# Tuning a minibinder against an Accumulibacter coiled coil protein

The target is a coiled coil domain-containing protein from Candidatus Accumulibacter.

Target sequence: MSLKETKDAYIGKLKLQLDEWSADLDAIEAKARQADVEFKEKYQAKAEELRYQKTLAQGRINALQEAADDAWEELRNGSESIWGTVRQTFADAKAKFANK

Starting binder: SSLSPAQKAEAERLFKELEEIVAASGMPEDKKKELLALTEQYINQPKMLKVIKAYVKAGLKMYERIRAAGDEEAKKQLDGTLAELLIILRQAQ

The predicted pose of the binder on its target:
């Protein structure tokens, strides 16, 4: 099994997760546009937070794409907690979005 | 273990490149200073050199897009890439 194949598979999984989060963010932004004054600020604040988190997740993917084959595991291990934080932030927003 | 002479030369080049992309970024000045200070602290560790190299290379690609066309999306991505490196370096402390 080649190291390139394993790295590409890992990056592919992260890109799919980022696509899901992008859709979640789009939905929250749409609700912010449709919300009345009472709820608009709440959705806008959440959208800003999620945009920041998405930017961090994209940064990890960009760095993984540039990592040498003998370095990508070090990058993976060093940034795993960041990905977990992004995942939790989107999960929490999705739950609030459904609960209102 | 410590860096080889080739790795030390690489670390010096990467740090200068990081200075350039940090200067081009929209990061607050205090975070720019912190990122450079932490990078200087950790870049001489072989494992951290590999991590820093990946982020600098990614940042350089975004920097090229910014210089060539003023690419606003690339500037946002540069800010995110550098912010993630800062978080990683903070966790190493």
């Amino acid at each position: 099994m080649s190291l390139k194949e394993t790295k590409d598979a890992y990056i592919g999984k992260l890109k799919l997760q980022l696509d899901e989060w992008s859709a979640d963010l789009d939905a929250i932004e749409a609700k912010a546009r449709q919300a009345d004054v009472e709820f608009k600020e709440k959705y806008q604040a959440k959208a800003e937070e999620l945009r920041y988190q998405k930017t961090l997740a994209q940064g990890r993917i960009n760095a993984l794409q540039e990592a040498a084959d003998d370095a990508w595991e070090e990058l993976r291990n060093g940034s795993e907690s960041i990905w977990g934080t992004v995942r939790q932030t989107f999960a929490d927003a999705k739950a609030k979005f459904a609960n209102k | 273990s410590s860096l080889s002479p080739a790795q030390k030369a690489e670390a010096e080049r990467l740090f200068k490149e990081l200075e350039e992309i940090v200067a081009a970024s929209g990061m607050p000045e205090d975070k720019k200073k912190e990122l450079l200070a932490l990078t200087e602290q950790y870049i001489n560790q072989p494992k951290m050199l590999k991590v820093i190299k990946a982020y600098v290379k990614a940042g350089l690609k975004m920097y090229e897009r910014i210089r060539a066309a003023g690419d606003e999306e690339a500037k946002k991505q540069l800010d995110g890439t550098l912010a993630e490196l800062l978080i990683i370096l903070r966790q190493a402390q």

All structures and binding outcomes here are computed predictions, and none has been measured.

## Helix 3 and its neighbor, helix 4

The first variant is Y55L+A58M+A83L. On binder helix 3, Y55 rests against target A63 and L75, and A58 against target N62. On helix 4, A83 grazes target Y52 and L56. The variant is predicted to associate far less readily than the parent sequence, meaning the best design so far. No reliable bound arrangement emerges. Losing a ring or enlarging either alanine could spoil the fit.

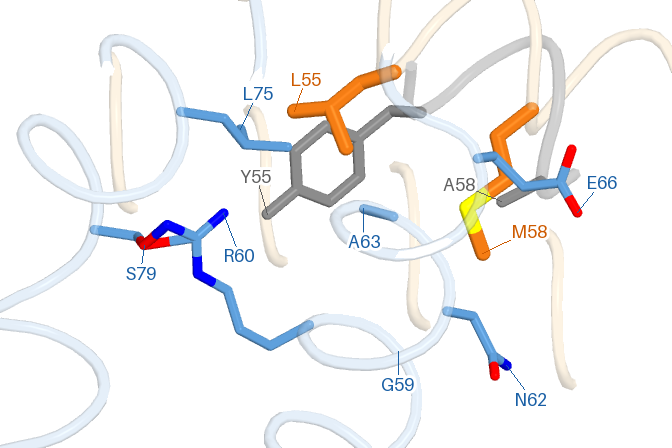
A58M and Y55L near target N62, A63 and L75, with old side chains gray, new ones orange and target residues blue. In every panel, a dashed line is a polar contact in that particular model; only those that persist from model to model count as bonds in the text.

In V51M+A54M+I87L, the original V51 touches target L75, A54 touches target A63 and A67, and I87 on helix 4 touches target L56 and I82. Predicted binding strength is lower than for the parent sequence. The placement becomes uncertain, perhaps because the long methionines crowd the interface.

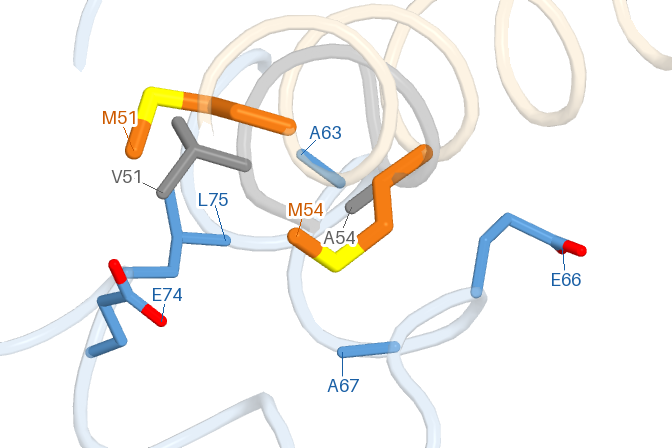
A54M and V51M near target A63, A67 and L75.

Y55L alone replaces the tyrosine lying on target A63 and L75. This binder is expected to bind far more weakly, with no dependable placement. The swap is thus enough to reproduce the first variant's setback. Leucine is hydrophobic, but probably lacks the reach and flat shape this spot needs.

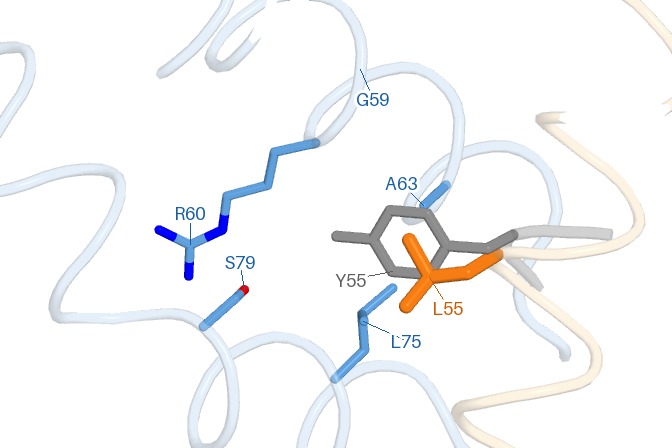
Y55L near target A63, L75 and S79.

K76Y changes a helix 4 lysine that only brushes target T55. The prediction is essentially no change from the parent sequence. The tyrosine also just brushes T55, although binder Q77 now meets target Q58. A ring likely adds little where it has so little to cover.

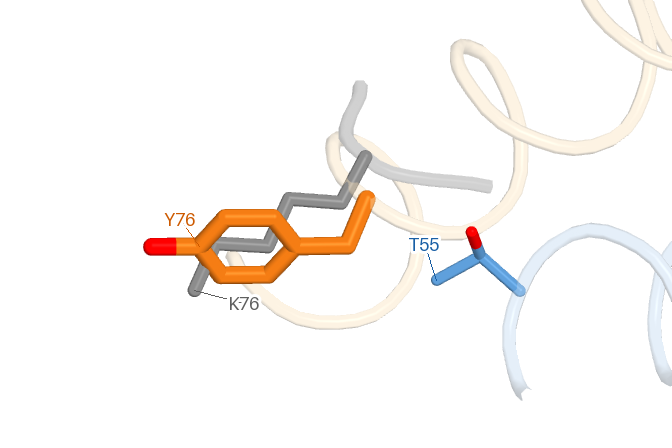
K76Y beside target T55.

## Helix 3 along target N62 to A71

K50N+K61R+M62Y alters K50, which leans on target A71, K61, which forms a salt bridge with target E66, and binder M62, which touches target N62. Together the swaps weaken predicted binding. The asparagine finds no steady partner, the arginine keeps the salt bridge, and the tyrosine hydrogen-bonds to target N62, as does binder T81. Binder E84 leaves target L56. The lost packing may outweigh the new hydrogen bonds, but no single swap can be blamed.

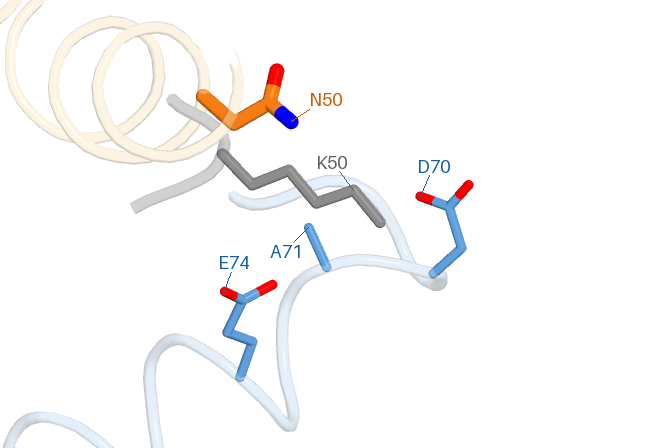
K50N near target D70, A71 and E74.

A54I enlarges the alanine facing target A63 and A67. Computed binding is far lower, and the binder has no clear position. Alanines facing alanines let helices approach closely, so a branched side chain probably wedges them apart.

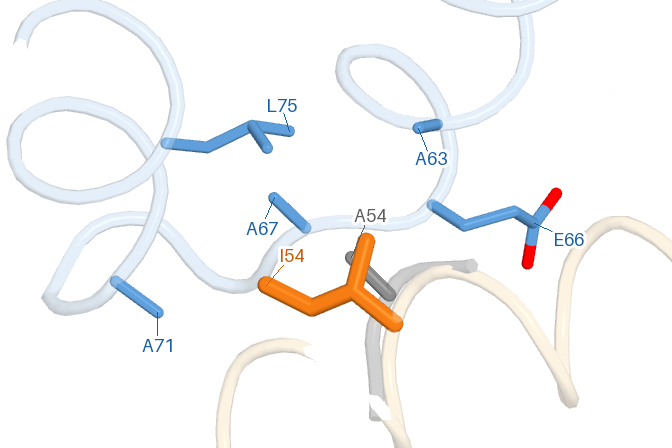
A54I near target A63, A67 and L75.

K61H replaces the lysine paired with target E66. The variant is predicted to associate less readily. Histidine still touches E66 and hydrogen-bonds to it, but the salt bridge is gone, as expected for a shorter, mostly neutral side chain. Binder K50 gains a salt bridge to target D70, while binder I88 loses target I82. The charge pair at position 61 appears worth keeping.

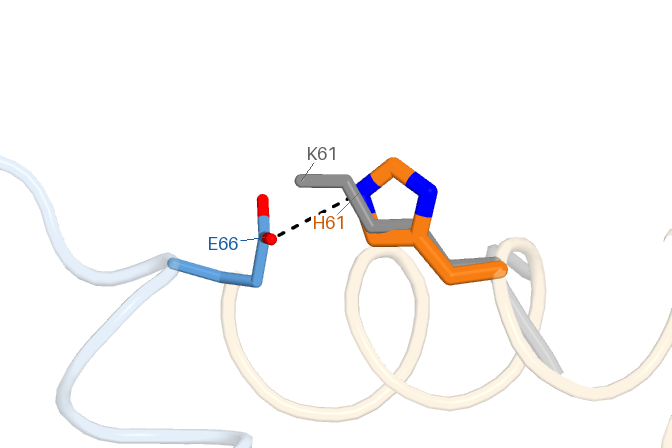
K61H beside target E66.

A54V+K57M+I87L changes the alanine against target A63 and A67, the lysine along target E66, and the isoleucine on target L56 and I82. Modelled binding strength is far below that of the parent sequence, with no trustworthy complex. Even valine may be too large at 54, though the other swaps, including the loss of a positive charge beside E66, cloud that reading.

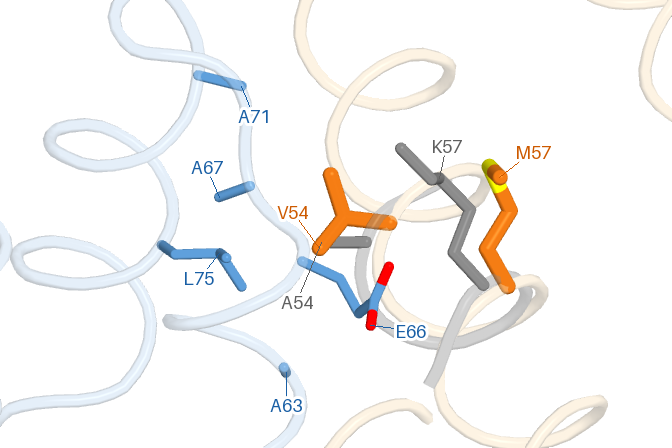
A54V and K57M near target A63, E66 and A67.

## Helix 4 and the surface around target L56

In K57Q+G80R+E84A, the original K57 lies along target E66 and G80 skims target T55 and L56. E84 touches target L56, R60 and I82 and hydrogen-bonds to the R60 backbone. This binder is predicted to bind far more weakly and has no settled placement. Arginine may not fit where glycine sat, and alanine would cover less surface than glutamate, but their effects cannot be separated from that of K57Q.

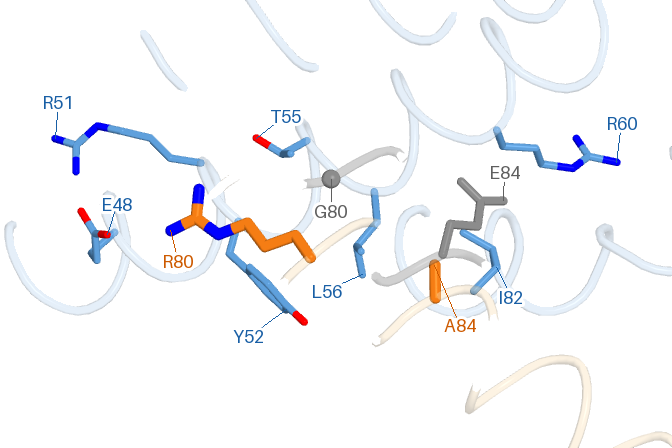
E84A and G80R near target T55, L56, R60 and I82.

I87L on its own reshapes the side chain touching target L56 and I82. It is a predicted improvement and becomes the parent sequence. Leucine keeps both partners, while binder E84 loses target L56 and binder I88 loses target I82. These contacts do not explain the gain, though leucine's greater preference for helices may help. The earlier variants containing I87L probably suffered from their other swaps, which in both cases enlarged A54.

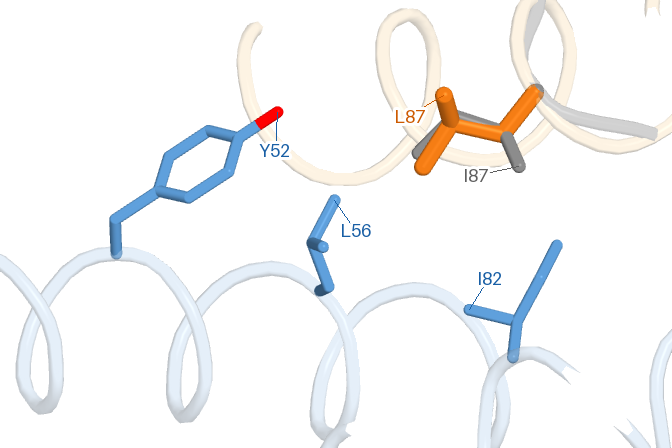
I87L near target Y52, L56 and I82.

G80N adds a side chain to the glycine skimming target T55 and L56. The swap weakens modelled binding. Asparagine settles against T55 and other contacts shift: binder A58 meets target E66, T81 hydrogen-bonds to target N62, and E84 reaches target G59, while K57 leaves E66. The added bulk may nudge the binder out of its preferred fit.

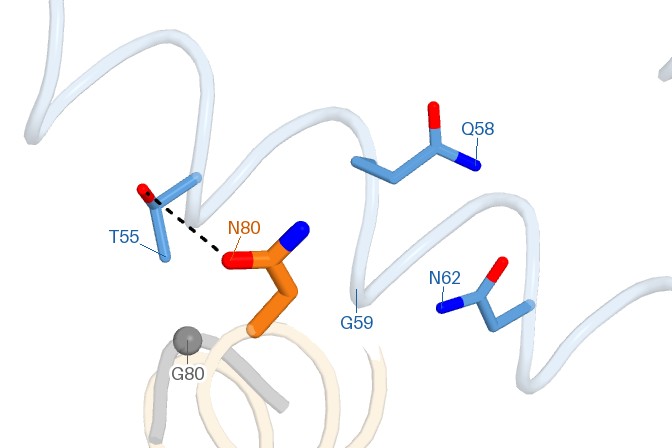
G80N near target T55, Q58, G59 and N62.

E19K+M62Q+E84F starts from the same parent sequence. E19 on helix 1 has no steady target contact, and binder M62 touches target N62. E84 lies against target R60 and I82, forming a salt bridge with R60 and a hydrogen bond to its backbone. Predicted binding is far higher, and this variant becomes the parent sequence.

K19 stays out of contact and Q62 only grazes target N62, while F84 spreads across target L56, R60, S79 and I82. Binder Q91 gains a hydrogen bond to the backbone of target G78. Elsewhere, binder A54 loses target A63, Y55 loses target L75, and Q77 loses a hydrogen bond to target N62. Burying a ring among nonpolar groups plausibly outweighs the lost polar bonds, but E84F is never tested alone, so the gain belongs to the combination.

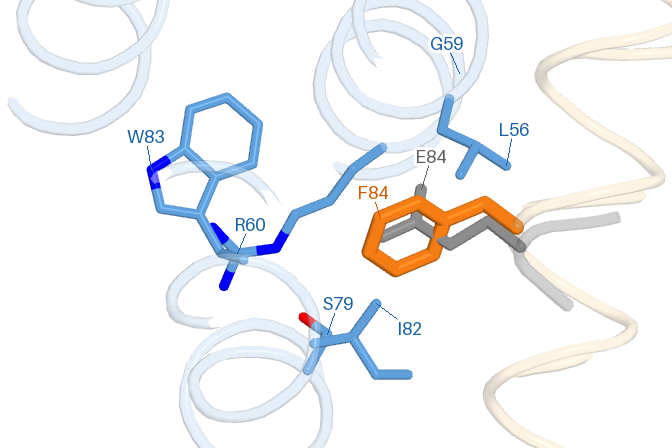
E84F near target L56, R60, S79 and I82.

## The middle of helix 3

A58R puts a long, charged side chain in place of the alanine against target N62. The variant is expected to associate far less readily, and its placement is unreliable. Although acidic target E66 is nearby, there is probably too little room for arginine.

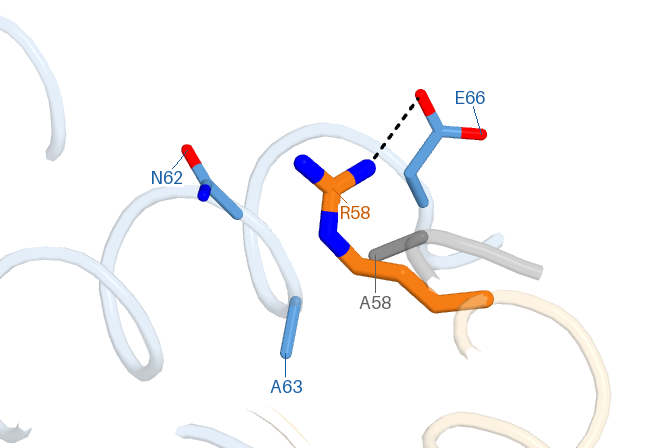
A58R near target N62, A63 and E66.

Y55F+D79S+G80R changes the tyrosine on target A63 and two helix 4 residues: D79 brushes target T55, and G80 skims target T55, L56 and G59. Computed binding strength falls far below that of the parent sequence, with no convincing complex. Crowding at 80 would fit the other variants there, but the missing tyrosine hydroxyl or aspartate could also matter.

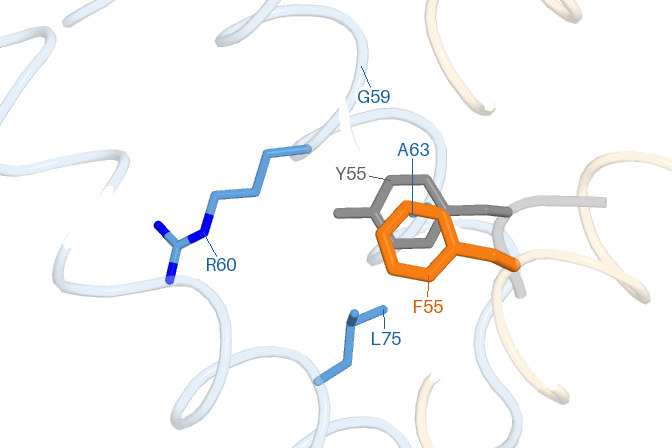
Y55F near target G59, R60, A63 and L75.

## Helix 1 and the rim of helix 4

K8R alters a helix 1 lysine with no steady target contact. This binder is predicted to bind about as strongly as the parent sequence, which is retained. Arginine keeps the charge and likewise finds no partner.

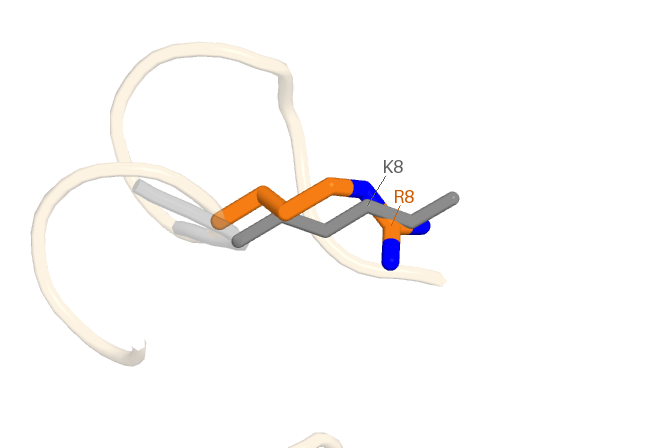
K8R, with no target residue close enough to draw.

E17Q removes a negative charge from another helix 1 position out of contact with the target. The modelled result is essentially no change, so the swap is not kept. Glutamine makes no contact either, and a hydrogen bond appearing between binder Q91 and target S81 brings no evident benefit.

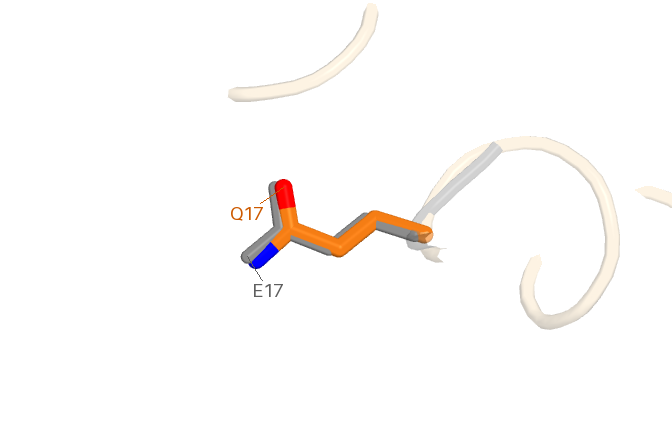
E17Q, with no target residue close enough to draw.

K76R returns to the lysine brushing target T55. It leaves predicted binding about the same and is not kept. Arginine, like tyrosine before it, makes only glancing contact, suggesting a tolerant rim position.

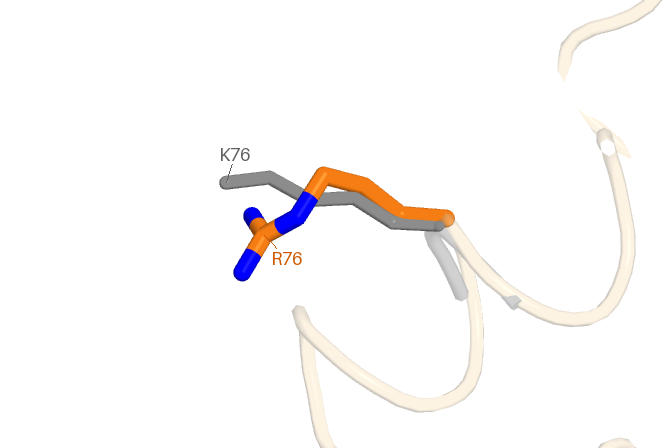
K76R beside target T55.

## What the target wants

The best design carries E19K+M62Q+E84F+I87L. It is predicted to bind far better than the starting binder, with a confidently modelled interface.

Final binder: SSLSPAQKAEAERLFKELKEIVAASGMPEDKKKELLALTEQYINQPKMLKVIKAYVKAGLKQYERIRAAGDEEAKKQLDGTLAFLLLILRQAQ

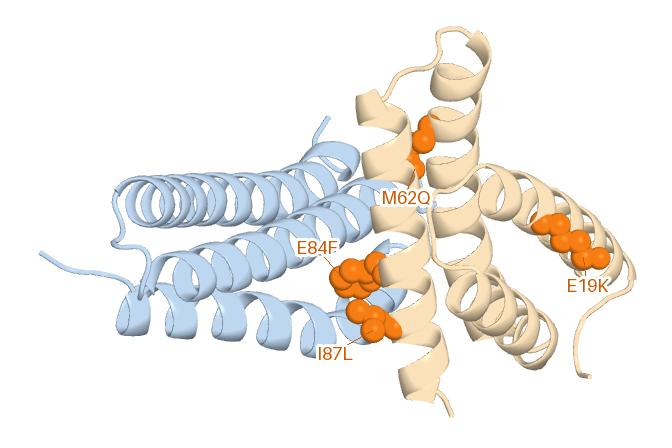
The final complex, with the target pale blue, the binder pale orange and side chains that differ from the start as orange spheres.

On binder helix 4, the predictions favor hydrophobic cover for target L56 and I82: leucine at 87 and, as part of a combination, phenylalanine at 84. Binder Q91 adds a hydrogen bond to the target G78 backbone.

On helix 3, they favor small side chains at 54 and 58, facing target A67 and N62, tyrosine at 55 against target A63, and a positive charge at 61 for target E66. Binder K47, V51 and K57 also rest on target E74, L75 and E66 respectively, but none is tested alone.

The predictions argue against enlarging binder A54, A58 or G80, replacing Y55 with leucine, or giving up the salt bridge at 61. The swaps tried at binder positions 8, 17 and 76 offer little either way.